The target is 8-oxo-dGTP diphosphatase from Caudoviricetes.

Target sequence: MEKRGVYAIIRNTATGDVLLARRSAKVNNAGTWNLPGGRLDSGEKAAVALRRELAEELGWHTIKSEPWKRIKADKLDADRVYVLINLTHVPPITLNDEHDRFLWIQPQMLRLFQTNPPTKHFLSTVNVLEVLNHG

Starting minibinder: MKEELREKVEKLVKKIHDYNKGDKVLENIAPAFEALLKDIDNFDEDDLKLLKDYYEELKKKVEKRESQ

The two are predicted to dock like this:
């Protein structure tokens, strides 16, 4: 059983804002917000998994992974990979039924949102403003 | 639950909606506060302090843009 997951900090570089999506009533932790992403399939590389999850969750079928940067911090959960994606042109978002809303959130406000446990741990462990400023 | 802060945030959101001039910065602020208001009953004291700090910061941005 694959335990690893991959999640994206997606930033609109024109505004500096980061994407959060709210889980729908059809999934666990409904009404909580999270970073787009999900678990890896068995044997799947993290970049492949993230492309698949972005296509499924946001409708983004052509996002290239070359500019993606893995976020590294000493206390991050070893089973989760976090990736910074800076976009100068944000494709239209088409949510699947696992999420019912999205918002572009100022980075300093992220920790106020009711997030699922992995996202809450990530936000409590990583100084997101510093990651965004250096990435 | 801090009813005074809730009322202040609600008034700010209403002010932003009434100022409907297509200002992208202001338009992003209101939906974020609306989402936070839905969950405010679950905020602890640290969350409320952070919300108050960000409310005060963003209130200044709204007032500055209104005066322009």
């Amino acid at each position: 059983m694959e335990k690893r997951g991959v999640y994206a900090i997606i930033r609109n570089t024109a505004t500096g804002d980061v994407l959060l999506a709210r889980r729908s009533a059809k999934v666990n932790n409904a009404g909580t917000w999270n970073l787009p992403g999900g678990r890896l399939d068995s044997g799947e590389k993290a970049a492949v998994a993230l492309r698949r999850e972005l296509a499924e969750e946001l409708g983004w079928h052509t996002i290239k992974s070359e500019p993606w940067k893995r976020i590294k911090a000493d206390k991050l959960d070893a089973d989760r990979v976090y990736v910074l994606i800076n976009l100068t042109h944000v494709p239209p978002i088409t949510l699947n039924d696992e999420h019912d809303r999205f918002l572009w959130i100022q980075p300093q406000m992220l920790r106020l949102f009711q997030t699922n446990p992995p996202t809450k741990h990530f936000l409590s462990t990583v100084n997101v403003l510093e990651v965004l400023n250096h990435g | 639950m801090k009813e005074e802060l809730r009322e202040k945030v609600e008034k700010l959101v209403k002010k932003i909606h009434d100022y409907n001039k297509g200002d992208k910065v202001l338009e992003n602020i209101a939906p974020a506060f609306e989402a936070l208001l839905k969950d405010i009953d679950n905020f602890d004291e640290d969350d409320l302090k952070l919300l108050k700090d960000y409310y005060e910061e963003l209130k200044k941005k709204v007032e500055k843009r209104e005066s322009q």

All structures and binding effects here come from computation, and none has been measured.

Round 1 is L51E, in the binder's third helix, where the leucine rests against target L112. Predicted affinity following this substitution turns out far lower, so the starting design remains the parent sequence. The variant cannot be placed on the target with any confidence. A likely reason is that a charged carboxylate makes a poor neighbor for the hydrocarbon side chain of L112.

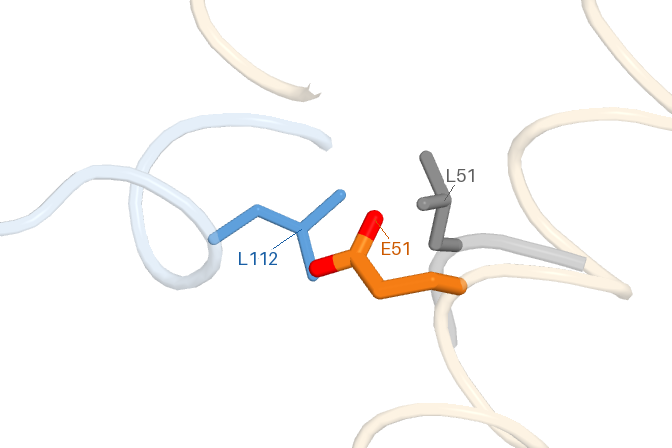
L51E laid onto the earlier design's pose beside target L112, with the old side chain gray, the new one orange and target residues blue. Each close-up shows one of several predicted models, with close polar atoms joined by dashes; only those that persist from model to model count as bonds in the text.

Round 2 combines K2R and D39N. Binder K2, in helix 1, has no steady contact with the target, while D39, in helix 2, grazes target Q114. In this variant, predicted recognition of the target is greatly improved, and both substitutions carry forward. R2 still makes no lasting contact, but N39 hydrogen-bonds to the backbone of target L112 and rests on Q114. Binder P31 also gains contact with target L103, and binder L50 with target M109. An amide can donate a hydrogen bond where a carboxylate cannot, which offers a plausible explanation, though neither substitution is tested alone.

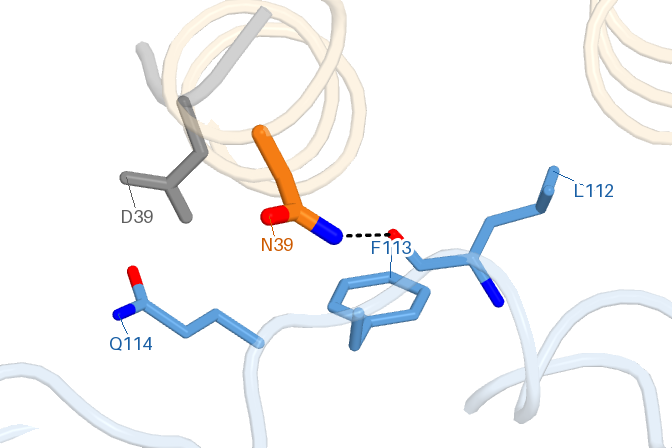
D39N with target L112, F113 and Q114.

Round 3 pairs E34G in helix 2 with D47N in helix 3. E34 brushes target R101, while D47 forms a salt bridge with target R111 and touches L112. Set against the parent sequence, the pair is predicted to bind worse and is dropped. G34 has no steady contact, N47 keeps L112 but offers R111 only a neutral hydrogen bond, and binder E57 loses its hydrogen bond to target Q106. Weaker charge pairing could be responsible, as could glycine loosening the helix.

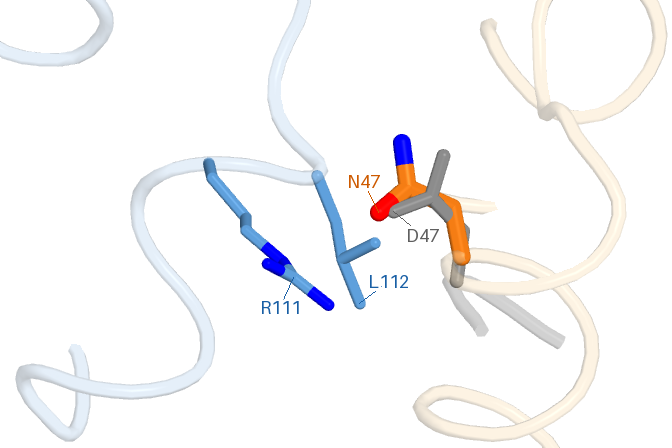
D47N with target R111 and L112.

Round 4 makes A32L and A35I in helix 2. A32 lightly touches target L103, I105 and F113, and A35 sits against target W33 and F113. Together the substitutions sharply weaken predicted binding, so both alanines stay. L32 now presses on I105 and F113, and I35 adds L103, but binder P31 loses target R101 and L103. The added bulk may lever the helix away from the surface.

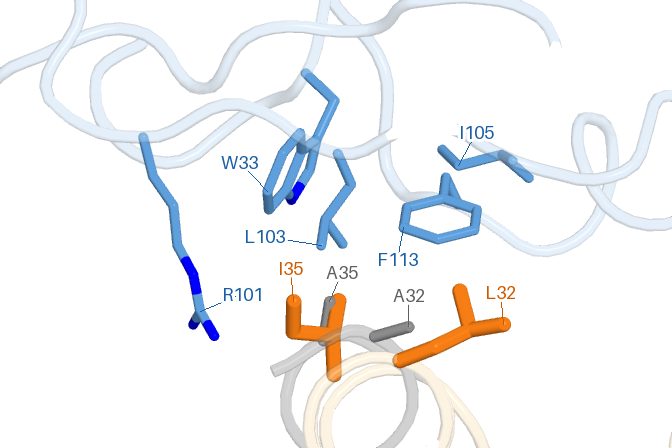
A32L and A35I with target W33, R101, L103, I105 and F113.

Round 5 is K38D, reversing a positive charge on helix 2 that lies close to target R22. Swap it in and the binder is expected to bind about like the parent sequence, which is retained. D38 finds no steady partner. Removing a like-charge pairing sounds useful, but this one probably costs little.

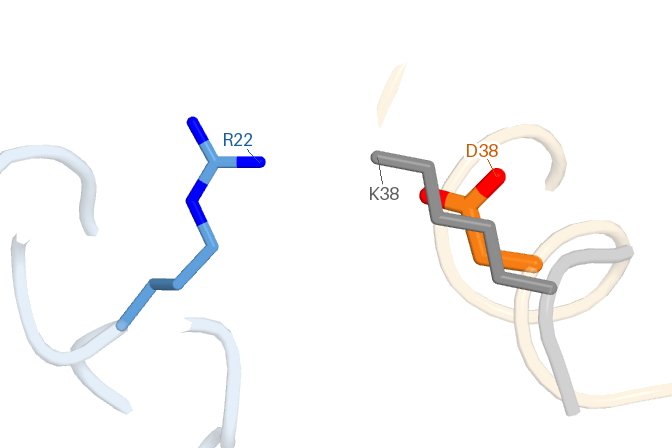
K38D with target R22.

Round 6 combines F43V and L50Q. Binder F43, in a loop, leans on target L112, and L50, in helix 3, lies against target M109 and R111. With these substitutions, the design likely ranks far below the parent sequence in predicted binding, and neither is kept. V43 only skims L112 and Q50 only skims target Q108, M109 and R111, although binder L51 gains contact with L112. Thinner hydrophobic packing is the probable cause, with each position's share unknown.

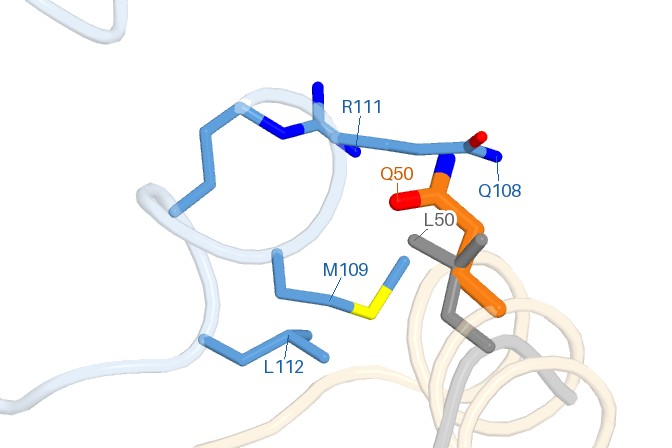
L50Q with target Q108, M109, R111 and L112.

Round 7 is P31I, in helix 2, where the proline contacts target R101 and L103. Computed affinity turns out higher, and I31 joins the parent sequence. The isoleucine keeps both partners and also reaches target W33. It probably covers this hydrophobic patch more fully, and replacing proline may help the helix too.

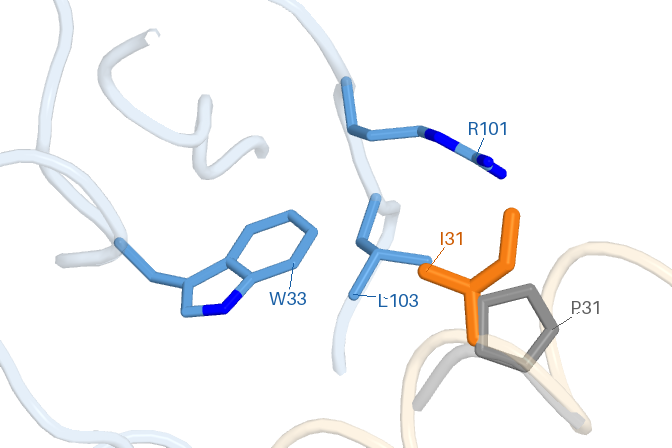
P31I with target W33, R101 and L103.

Round 8 makes V25I in helix 2 and D44S in a loop, where neither original residue has a steady target contact. In this variant, modelled recognition is about equal to that of the parent sequence, which stays. The new side chains also sit off the interface, consistent with their having little effect.

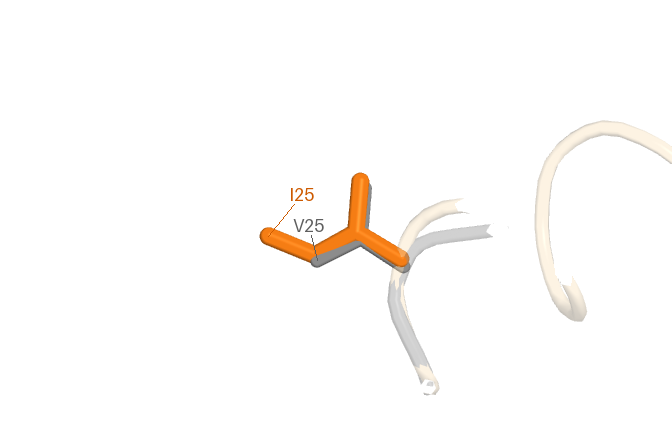
V25I, with no target residue close enough to be drawn.

Round 9 is N28L, replacing a helix 2 asparagine that hydrogen-bonds to the backbone of target W104. Compared with the parent sequence, predicted binding is worse, so N28 stays. The leucine lies against target L103 without that bond, while binder I31 loses target W33 and binder Y54 loses target Q106. A polar side chain may suit this spot beside the target backbone better than a greasy one.

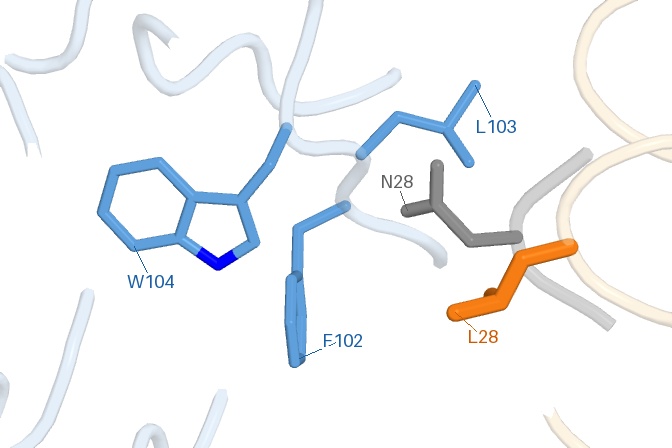
N28L with target F102, L103 and W104.

Round 10 is N39I, at the asparagine that bonds to the backbone of target L112 and touches Q114. The substitution weakens predicted binding and is set aside. I39 contacts target F113 and T115 instead, and binder D47 gains a salt bridge with target K120. Like the original aspartate, isoleucine has no side-chain donor, which suggests that the hydrogen bond is what makes asparagine useful here.

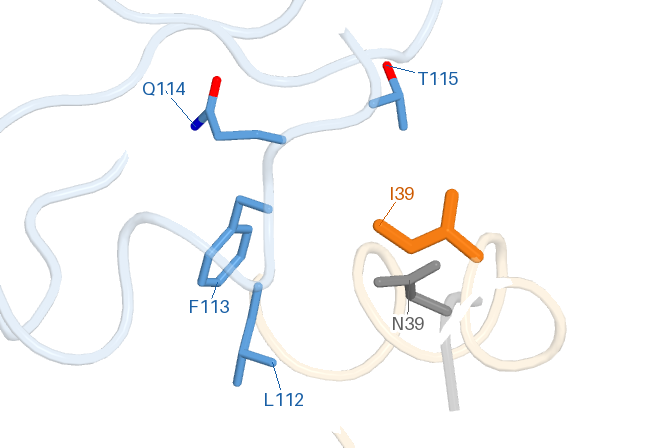
N39I with target L112, F113, Q114 and T115.

Round 11 is D47V, at the aspartate that pairs with target R111 and rests on L112. Swap in valine and the design ends up a much weaker binder in the prediction, so D47 stays. V47 hardly reaches either residue. Binder D46 takes up a salt bridge with R111, but binder N28 loses its bond to target W104 and binder Y54 loses target Q106. Apparently a neighboring acid cannot stand in for one at position 47.

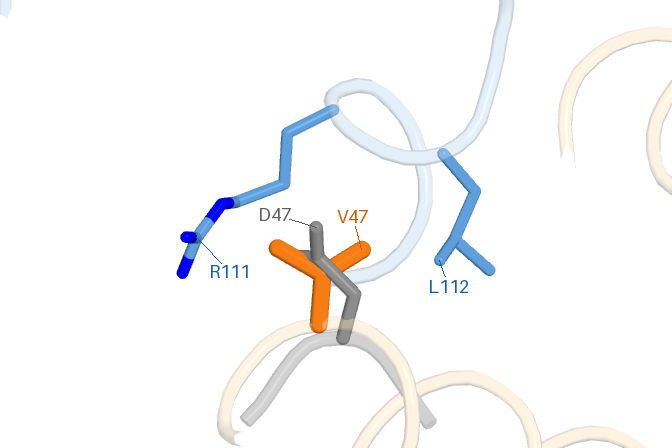
D47V with target R111 and L112.

Round 12 is A35R, at the alanine tucked against target W33 and F113. With it, the binder is predicted to rank far below the parent sequence, which is kept. R35 touches target W33, R101 and L103, but brings its positive charge near target R22 and R101. Binder I31 loses W33, N39 loses target Q114, and K38 is no longer near R22. Crowding and repulsion probably both contribute.

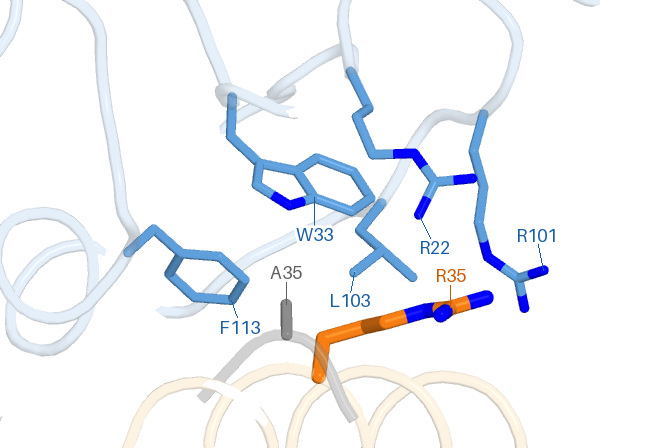
A35R with target R22, W33, R101, L103 and F113.

Round 13 is L58M, in helix 3, where the leucine just grazes target Q106. Predicted affinity comes out higher, and M58 carries forward. The methionine also only grazes Q106, so its own contacts do not explain the gain. Elsewhere, binder N28, L50 and Y54 gain packing with target W104, Q108 and I105, respectively, perhaps because the helices settle a little differently.

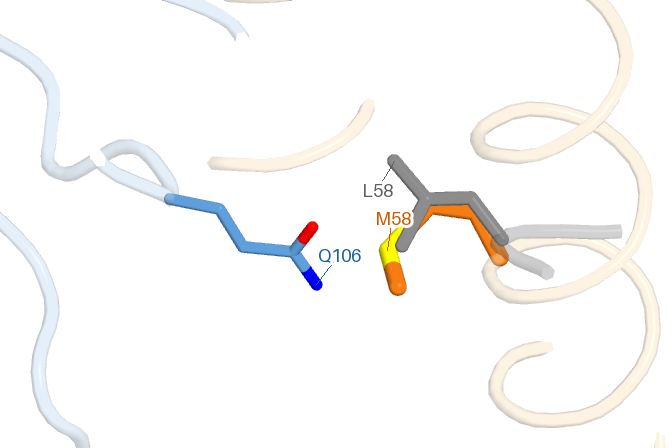
L58M with target Q106.

Round 14 is Y54A, at a helix 3 tyrosine lying across target I105, Q106 and M109. In this variant, computed recognition is far poorer than in the parent sequence, so Y54 stays. A54 reaches only M109, and binder N28 loses its packing against target W104, although binder L50 picks up target R111. A methyl group presumably cannot cover the surface that the aromatic ring does.

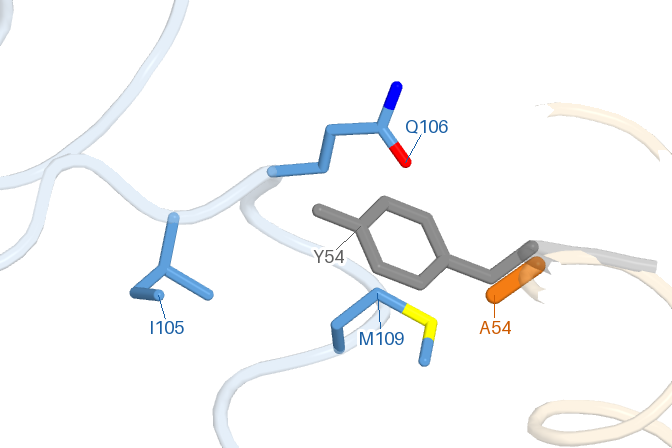
Y54A with target I105, Q106 and M109.

Round 15 combines D46E and E57K in helix 3. D46 brushes target R111, and E57 hydrogen-bonds to target Q106. Against the parent sequence, predicted binding is roughly equivalent, and the pair is not adopted. E46 still only brushes R111, while K57 gives up the hydrogen bond for a glancing contact with Q106. That bond appears dispensable, perhaps because water can replace it.

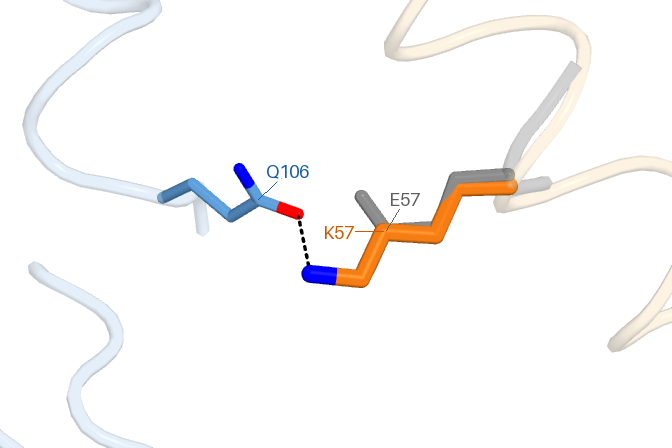
E57K with target Q106.

Round 16 makes A35S and L50F. A35 sits against target W33 and F113, and L50 against target Q108, M109 and L112. The pair greatly weakens modelled binding and is dropped. S35 keeps the alanine's partners, but F50 makes only faint contact with target M109, R111 and L112. Binder N28 loses its hold on target W104, and binder Y54 loses target I105. The rigid ring may fit poorly, or the hydroxyl may be unwelcome between aromatic residues; this round cannot separate the two.

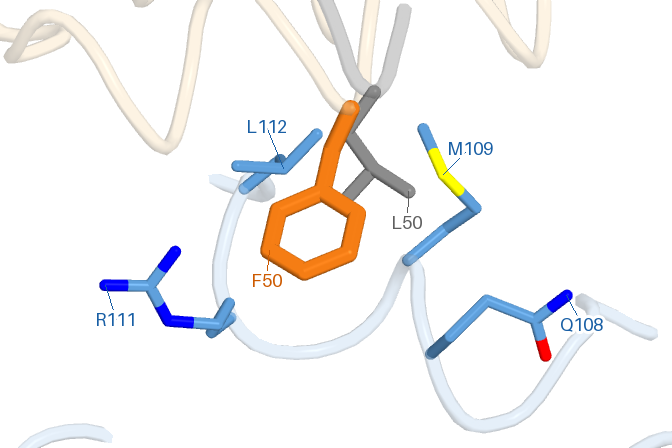
L50F with target Q108, M109, R111 and L112.

Round 17 is E34A, at a glutamate that forms a salt bridge with target R101 in the current parent sequence. Swap in alanine and predicted binding ends up about the same, so the parent sequence is unchanged. A34 has no steady contact, suggesting that the bridge adds little. This hints that the loss in round 3 comes from D47N or from glycine itself.

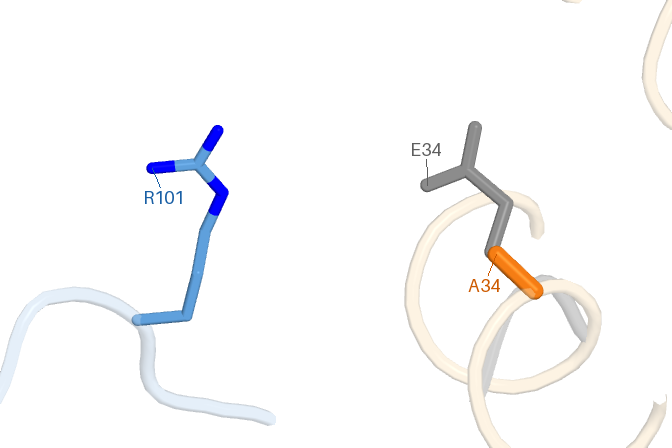
E34A with target R101.

Round 18 is N28D, where the asparagine touches target L103 and W104 and bonds to the W104 backbone. With it, the binder likely ranks alongside the parent sequence in predicted affinity, and N28 is retained. D28 keeps only L103, and binder L50 loses target Q108, M109 and L112. The contacts do not explain why this is tolerated. Since aspartate and leucine both lose the backbone bond, that loss alone is unlikely to account for round 9.

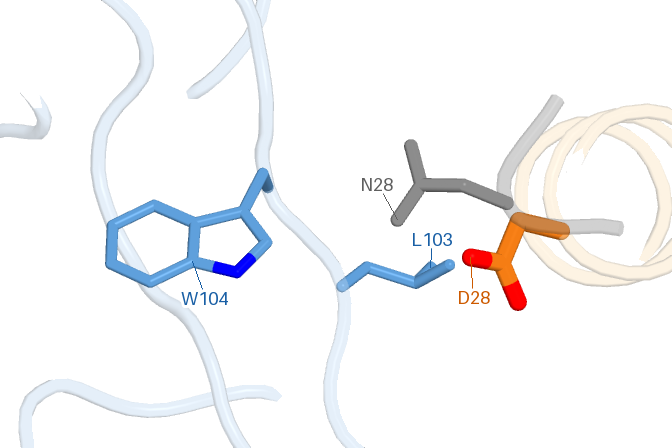
N28D with target L103 and W104.

Round 19 is D47V in the parent sequence that now carries M58, with D47 still bridging to target R111 and touching L112. Predicted affinity turns out far lower, and the aspartate stays. V47 keeps L112 this time, but the salt bridge is gone and binder L50 loses target Q108, M109 and L112. The missing charge pair at position 47 is common to both valine variants, making it the likeliest cause.

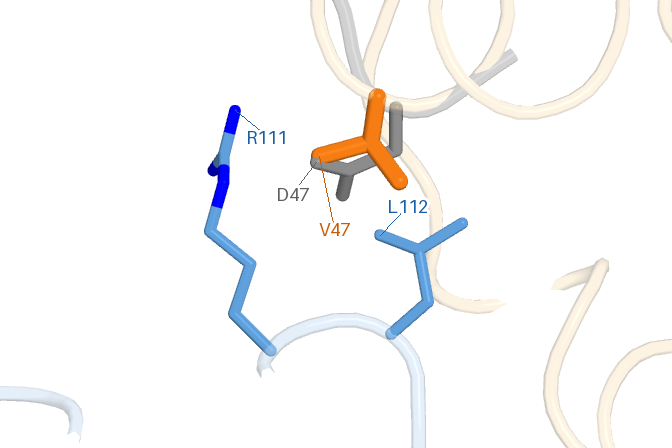
D47V in the M58 background, with target R111 and L112.

The best design overall carries K2R, P31I, D39N and L58M, has a confidently modelled interface, and is predicted to bind far better than the start.

Final sequence: MREELREKVEKLVKKIHDYNKGDKVLENIAIAFEALLKNIDNFDEDDLKLLKDYYEEMKKKVEKRESQ

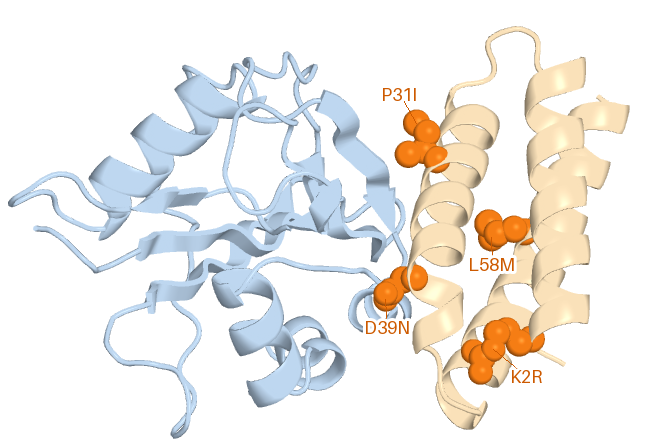
The whole final complex, with the target pale blue, the binder pale orange and side chains that differ from the start as orange spheres.

For this target, the predictions favor a binder whose second and third helices cover the hydrophobic surface formed by target W33, L103, I105, M109, L112 and F113. On the binder, that means isoleucine over proline at 31, small alanines at 32 and 35, and a large aromatic at 54. They also favor keeping F43, L50 and L51, although the evidence for 32, 43 and 50 comes only from paired substitutions. Binder L36 lies on the same surface but is untested, and methionine is preferred at 58 for reasons that seem indirect.

Among the binder's polar residues, the predictions favor an acid at 47 to pair with target R111, an asparagine at 39 to bond with the target L112 backbone, and asparagine or aspartate over leucine at 28. Binder positions 25, 34, 38, 44, 46 and 57 each tolerate a substitution, so a salt bridge or hydrogen bond in a model is not necessarily important. The changes to avoid are a negative charge at 51, a bulky positive residue at 35, hydrophobic replacements at 28, 39 or 47, and trimming away the ring at 54.